# Editing a nanobody against a Mucoromycotina nicotinamidase

The target is a nicotinamidase from Mucoromycotina.

Target sequence: MTGKIALIIVDVQNDFLEKGSLAVPDSNVILEPVNQLMIKIKQLGGLVIATQDWHPNNHVSFASNNHKPVFSTHRVEYEGQWMDQIMWPDHCVQNSRGAELSDALDKDRIDYFVKKGLNPQVDSYSAFADNNYSEITELAKILYQHNIDTVYVVGLATDYCVKFTCLDAIKFGFDTVLLTDCTSPVDSIQLEATLNHLKSKGVKMLLSSDVK

Starting nanobody (numbered sequentially, not by an antibody scheme): QVQLVESGGGSVQAGGSLRLSCVASGDTFSITVNGWFRQAPGKEREGVAALLTGSGLKYYADSVKGRFTVSLDNAKNTVYLQMNSLKPEDTALYYCAALVFYYDSSDRPRIEEYWGQGTQVTVSA

Folding the sequences together gives this model.
Amino acid sequence: MTGKIALIIVDVQNDFLEKGSLAVPDSNVILEPVNQLMIKIKQLGGLVIATQDWHPNNHVSFASNNHKPVFSTHRVEYEGQWMDQIMWPDHCVQNSRGAELSDALDKDRIDYFVKKGLNPQVDSYSAFADNNYSEITELAKILYQHNIDTVYVVGLATDYCVKFTCLDAIKFGFDTVLLTDCTSPVDSIQLEATLNHLKSKGVKMLLSSDVK
Amino acid sequence: QVQLVESGGGSVQAGGSLRLSCVASGDTFSITVNGWFRQAPGKEREGVAALLTGSGLKYYADSVKGRFTVSLDNAKNTVYLQMNSLKPEDTALYYCAALVFYYDSSDRPRIEEYWGQGTQVTVSA
């Protein structure tokens, strides 16, 4: 690697881990590889960024706020755009235990913490932007200010926030690598299709052991 | 495209049981959520049970918790609703629903809903 690198650790939060309100299957297995990867990235002089879903308690994605069944849909309007919104259980509520990064992560090695999903009127899967691109997070600004060429993406879930973060990393102009041993999907049956879609958009697939 | 066909409705006395089936066809690998809804005459449609396909997380309306169970047989592309200890207030037209996440040409997340035609459940006192 001849350019500057960053590691983006997507949403490794208690609500997405095995005992959380939106638990990702087998999610706890990524914790140790991610910690080892942080050590390697810092040794290479790279930047380490963690992202967090960070919803106000009145967030539009919560079934409880819309008086709708969990996993139903609700039509929402934002800035003149009508969208179907999935009704999630309450998760990653600001300042809650569920929104905290896992205690198992070595947080002392993280240079920046980027919060997403703060706007109560629109949902955010990508760490770069909300689902409507109405607001851009601090992530792109941090990466540009540090002259980052290449991003390594890890975290939860492969087929949701990780996927959309990878797609936006390409859109925002970064060489993008998904480290497949440092992520876990909600739906393992669809994992190969997810990876093939990401490859078709220019995302490279590596293992953490391949990071040099 | 996903097509959903419900079956298993009918008439039963209070305290009885029924099992509803919903067979999915078409692009079933894309289904993210399988759900059951119901609508009684003169009332709004309400959610009964739902299942997040990949993780197996299940949610139930408070009125049916402990009596109803949702399940999925992936090999048959069939979602079931086991209804036990039925009450007259469970009388309704029951709908199967599927949610599909997909990506538009700009790689933005989109959601499509698919609905079956419904199967009638009638519970007599």

All structures and binding outcomes here are computational estimates, and none has been measured.

## 1. I111->V

The first candidate shortens I111 in the binder's CDR3, which rests against target T73, D84, Q85 and I86. The edit is predicted to be neutral, so the starting design remains the parent. Valine keeps all those neighbors except Q85, suggesting that a slightly smaller branched hydrocarbon covers this patch adequately.

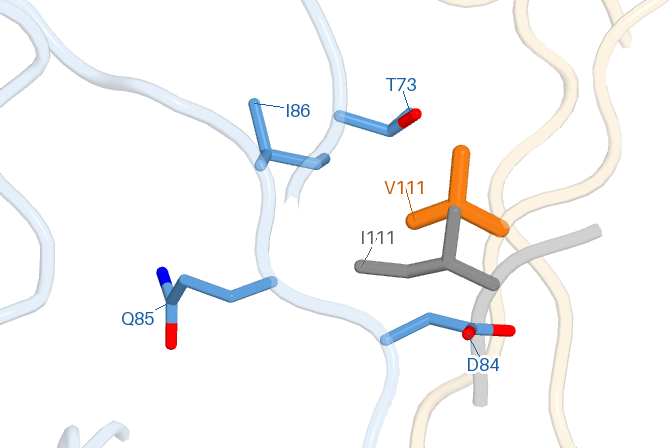
I111->V beside target T73, D84, Q85 and I86, with the old side chain gray, the new one orange and target residues blue. Only one of the repeated predictions is pictured each time, with dashes for its possible hydrogen bonds; a bond that most other predictions lack is treated as absent in the text.

## 2. A50->W

Binder A50, in CDR2, holds its methyl group against target F71 and here becomes tryptophan. This candidate underperforms badly in silico and is dropped. No reliable binding pose emerges, so there are no new contacts to inspect. The likeliest explanation is that an indole cannot fit where the alanine meets F71.

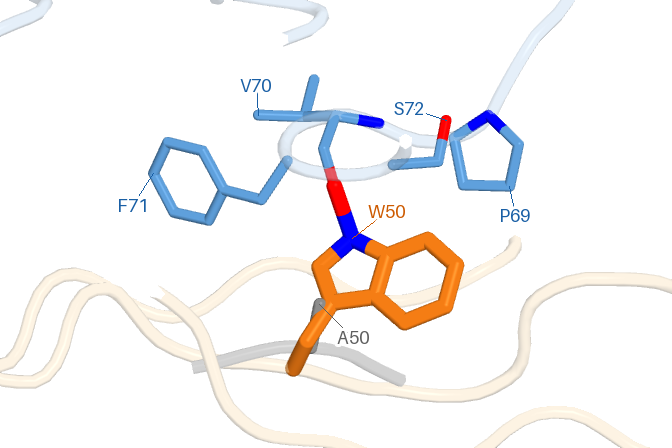
A50->W with target P69, V70, F71 and S72.

## 3. T32->S

This edit removes a methyl group from T32 in CDR1, which only grazes target Y160. The candidate is level with the parent by the score and is not kept. Serine grazes Y160 too, so the methyl appears to add little on its own.

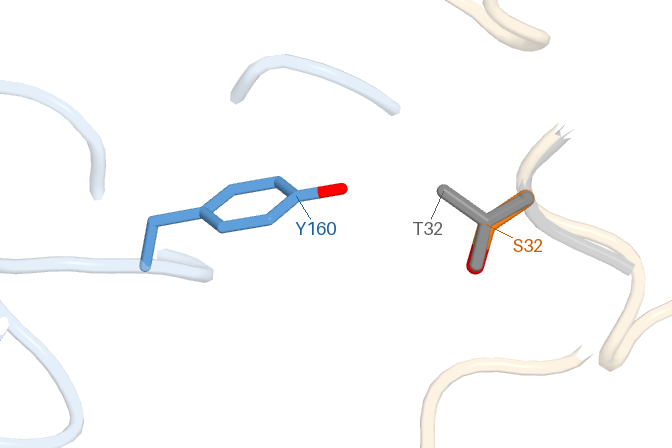
T32->S next to target Y160.

## 4. V33->L

V33 in CDR1 lies against target F71, and leucine lengthens it by a carbon. The edit is predicted to be strongly deleterious, and valine stays. L33 still meets F71, and binder Y103 even gains a hydrogen bond to the backbone of target D159, so the contacts do not explain the loss. Leucine's extra reach and different branching may fit poorly here.

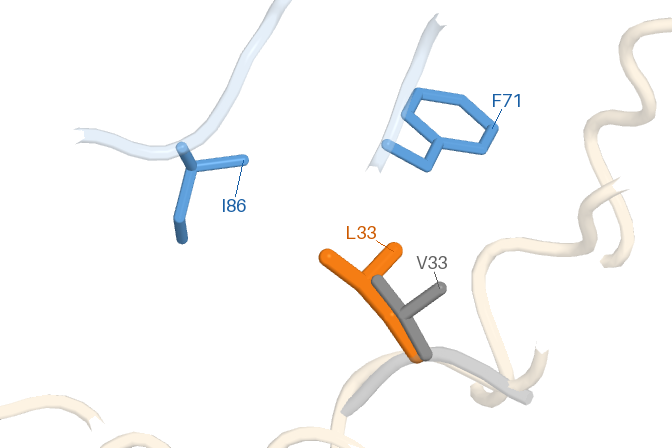
V33->L with target F71 and I86.

## 5. I111->N

A polar amide replaces the CDR3 isoleucine that spans target T73, D84, Q85 and I86. The candidate is predicted to bind worse and is set aside.

N111 hydrogen-bonds to T73 but leaves the rest of the patch. Elsewhere, binder F101 loses target Y160, and binder D107 trades its salt bridge with target K201 for one with K163. Since valine is tolerated, nonpolar coverage probably matters more here than the new hydrogen bond.

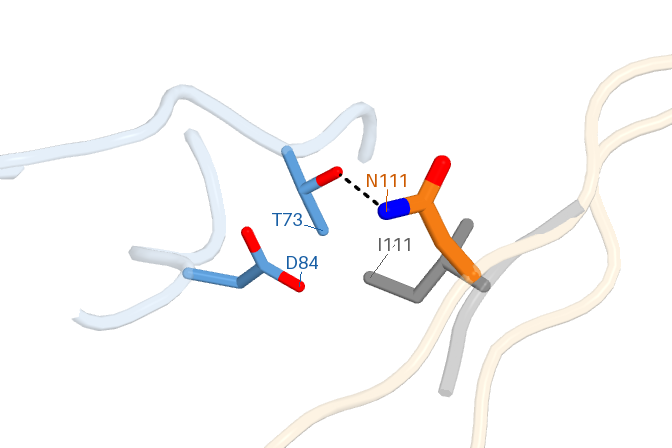
I111->N near target T73 and D84, with the old binder superimposed on the new pose.

## 6. T53->R

T53 in CDR2, which has no consistent contact with the target, becomes arginine. This candidate outperforms the parent in silico and takes its place. R53 just reaches target V186 and D187. A long, positive side chain near the acidic D187 could supply electrostatic attraction, although the contact is marginal and no salt bridge is seen.

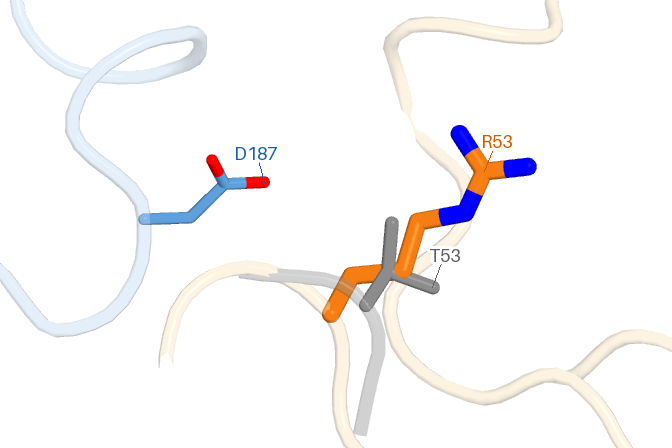
T53->R near target D187.

## 7. L57->I

On the parent that now carries R53, isoleucine replaces L57, a CDR2 residue nestled against target L22 and F71. Predicted binding hardly changes, and leucine is retained. I57 touches the same pair, so this site seems to accept either branching pattern in a hydrophobic residue of this size.

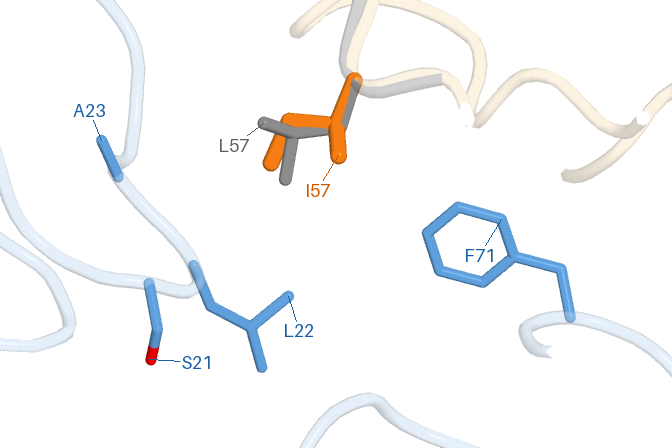
L57->I with target S21, L22, A23 and F71.

## 8. P109->V

The ring of P109 in CDR3 sits against target Y125, N131 and F164. With valine in its place, the candidate is far inferior by the score and is discarded.

V109 leaves all of those partners and merely brushes target D84, while neighboring binder R108 loses its hydrogen bond to the backbone of target N132. Proline restricts the backbone and lies well against aromatic rings, so it may both shape the loop and fill this site.

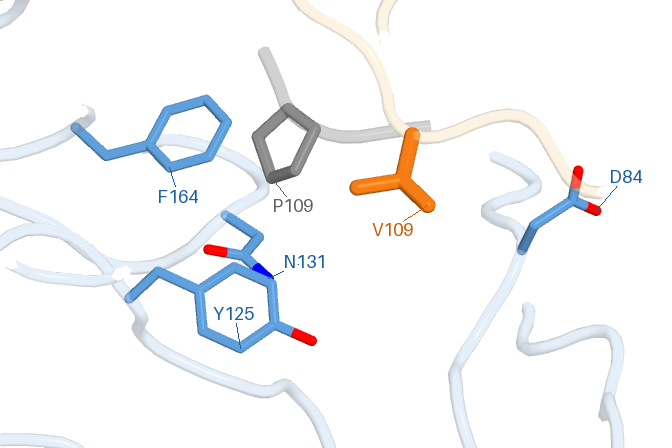
P109->V among target D84, Y125, N131 and F164.

## 9. P109->E

Glutamate now replaces the same proline beside target Y125, N131 and F164. The candidate is predicted to bind much worse, leaving the parent unchanged. Its placement on the target is too uncertain to interpret. Plausibly, the loop loses its restraint while a charge is introduced into a largely aromatic site.

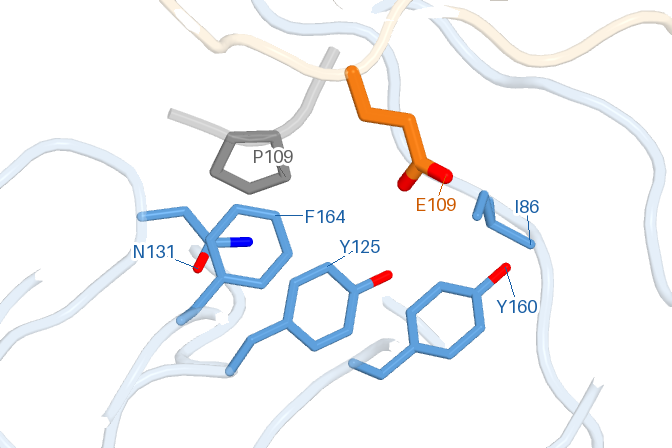
P109->E with target I86, Y125, N131, Y160 and F164.

## 10. F101->W

This edit enlarges the ring of F101 in CDR3, which contacts target I86, Y125 and Y160 in the parent. It comes out neutral in silico and is not carried forward. Tryptophan keeps the same partners, with mixed gains and losses elsewhere. There seems to be room for a larger aromatic group, but no reward for it.

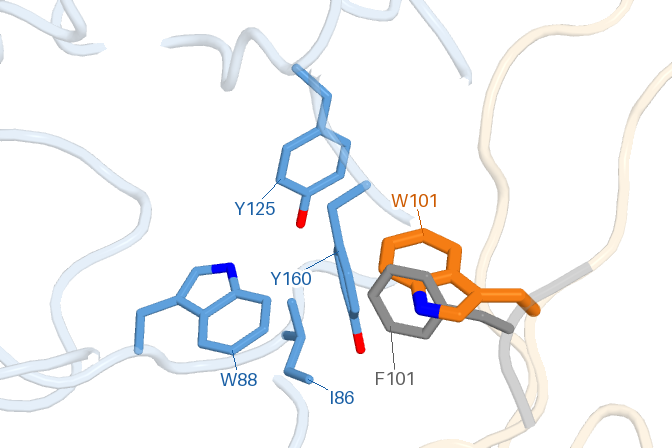
F101->W among target I86, W88, Y125 and Y160.

## 11. P109->D

Binder P109, still seated on target Y125, N131 and F164, becomes aspartate. The candidate underperforms in silico, so proline stays.

The pose shifts: D109 lies along target D84, Q85, I86 and Y125, hydrogen-bonding to Y125 and the I86 backbone. Meanwhile, binder A50 loses target F71 and binder L57 loses target L22. The new polar bonds apparently do not repay the loss of the proline's fit and of that CDR2 packing.

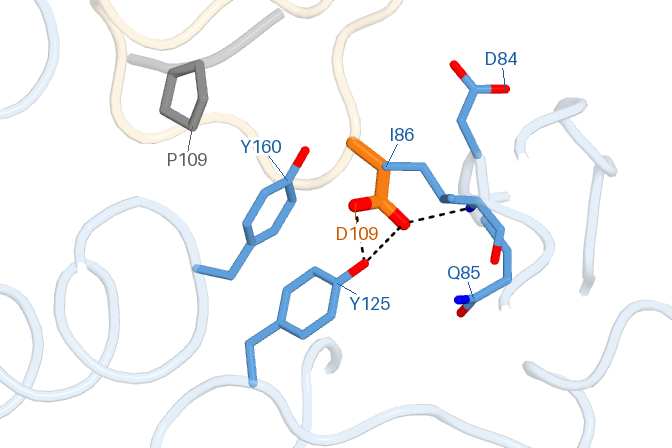
P109->D with target D84, Q85, I86, Y125 and Y160, the old binder overlaid on the new pose.

## 12. F29->Q

F29 in CDR1 hydrogen-bonds through its backbone to target Q190. Changing it to glutamine is predicted to be neutral, and the parent stands. Q29 makes the same bond, as one might expect of an interaction that does not use the side chain.

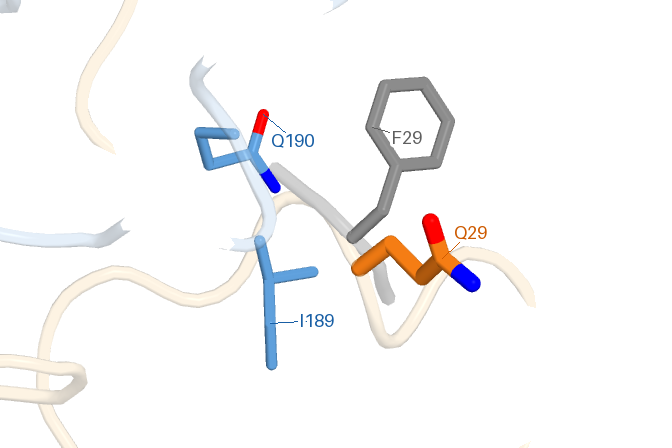
F29->Q beside target I189 and Q190.

## 13. F29->L

Leucine is next at binder F29, whose main chain bonds to target Q190. The candidate roughly matches the parent by the score and is not adopted. That bond survives again. With aromatic, polar and aliphatic residues performing alike, the backbone is probably what counts here.

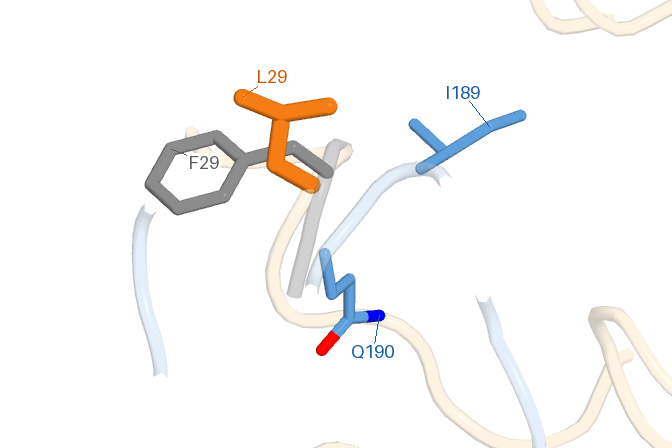
F29->L beside target I189 and Q190.

## 14. P109->I

This candidate puts isoleucine where binder P109 meets target Y125, N131 and F164. The predicted effect is strongly deleterious, and the edit is rejected.

I109 contacts target I86 and Y125 but misses N131 and F164, and binder R108 again loses its bond to the target N132 backbone. Both hydrophobic and acidic replacements fall short, which points to proline's particular geometry as the likely requirement.

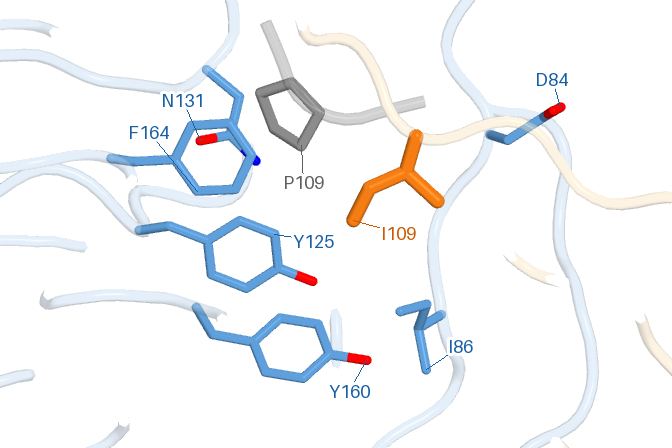
P109->I with target D84, I86, Y125, N131, Y160 and F164.

## 15. T32->V

T32 in CDR1 makes glancing contact with target Y160, and valine swaps its hydroxyl for a methyl. The edit is predicted to be beneficial and joins R53 in the parent.

V32 still only skims Y160, but adjacent binder I31 gains a backbone hydrogen bond to target Q190, while some packing elsewhere is lost. Serine keeps the hydroxyl and is neutral, so removing that group may ease burial or help CDR1 settle. The direct contact alone does not explain the gain.

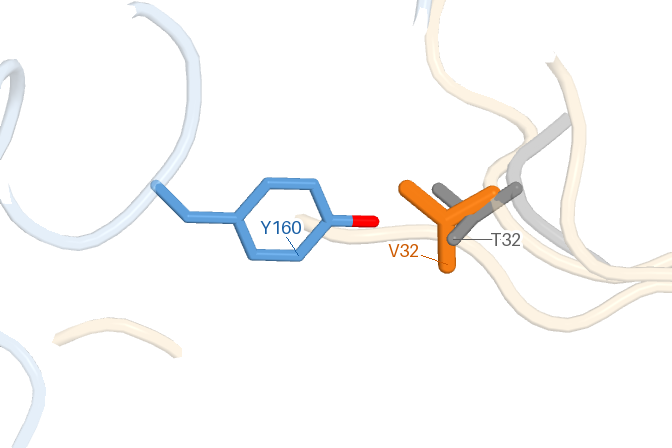
T32->V next to target Y160.

## 16. Y59->F

This edit removes the hydroxyl from Y59 in CDR2, which leans on target P69 and V70. Predicted binding is about the same, so tyrosine remains. F59 holds both contacts, suggesting that the ring does the useful work.

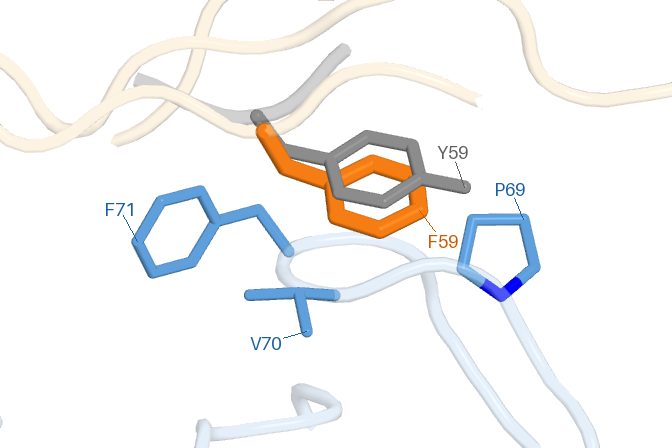
Y59->F with target P69, V70 and F71.

## 17. Y103->A

Y103 in CDR3 hydrogen-bonds to target K163 and lies against both K163 and F164. Cutting it back to alanine gives a candidate that is superior by the score and becomes the parent.

A103 gives up K163 but still touches F164, and binder F101 now reaches F164 too. Removing the bulky ring may let CDR3 sit more snugly on that surface. The tyrosine seems to cost more in fit than its hydrogen bond returns.

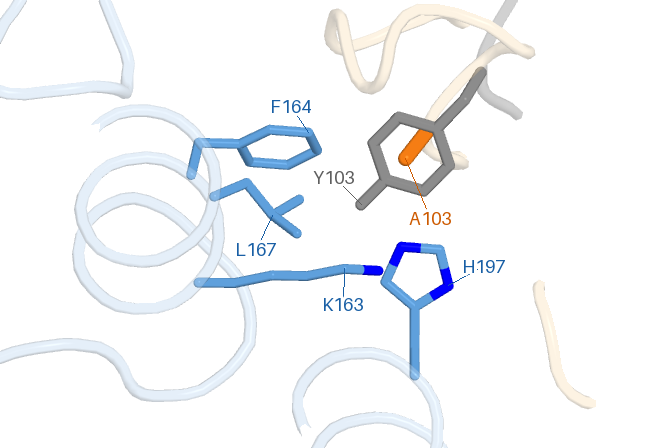
Y103->A with target K163, F164, L167 and H197.

## 18. Y59->F

With A103 in the parent, phenylalanine is tried again at binder Y59, which still contacts target P69 and V70. The edit is predicted to be neutral and is left out. Both contacts persist, so the hydroxyl looks dispensable in this background as well.

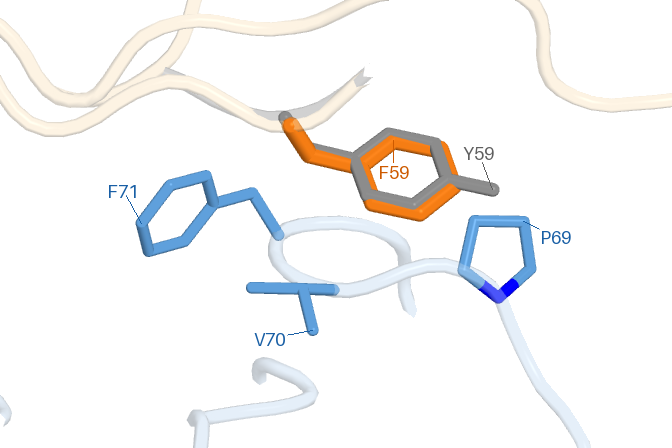
Y59->F beside target P69, V70 and F71.

## The final design and what the target favors

The best design carries T32->V, T53->R and Y103->A. It is predicted to bind far better than the starting nanobody, and its interface is modelled with confidence.

Final sequence: QVQLVESGGGSVQAGGSLRLSCVASGDTFSIVVNGWFRQAPGKEREGVAALLRGSGLKYYADSVKGRFTVSLDNAKNTVYLQMNSLKPEDTALYYCAALVFYADSSDRPRIEEYWGQGTQVTVSA

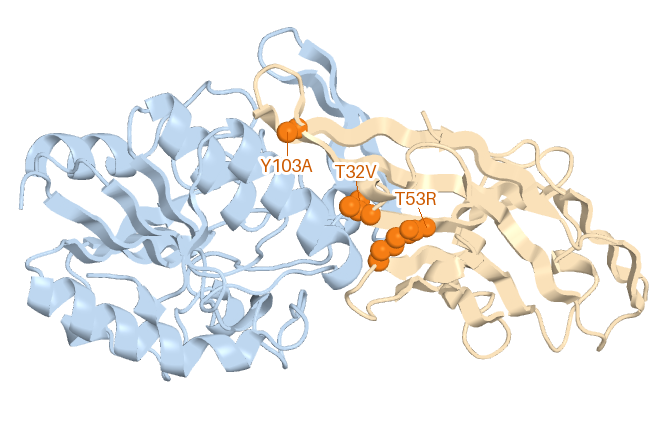
The final complex, with the target pale blue, the binder pale orange and side chains that differ from the start as orange spheres.

Around target F71, the predictions favor a closely fitted hydrophobic cluster of binder V33, A50, L52 and L57. Positions 33 and 50 do best kept compact, since the larger residue tried at each is strongly deleterious in silico. Position 57 accepts leucine or isoleucine, and nearby position 59 accepts tyrosine or phenylalanine against target P69 and V70.

On the aromatic surface formed by target Y125, Y160 and F164, the predictions favor proline at binder 109, where every replacement tried underperforms. They accept phenylalanine or tryptophan at 101 and prefer alanine to tyrosine at 103. Binder 111 is better served by isoleucine or valine than by asparagine beside target D84 and I86.

At the margins of contact, the predictions favor nonpolar valine at binder 32 and arginine at 53, near target D187. Binder 29 bonds to target Q190 through its backbone and tolerates varied side chains. The final model also has binder D107 bonding to target H197 and K201, and binder E113 to target T73, but no edit tests their importance.

The predictions argue against crowding target F71, replacing the CDR3 proline, or giving up established hydrophobic packing for a new hydrogen bond.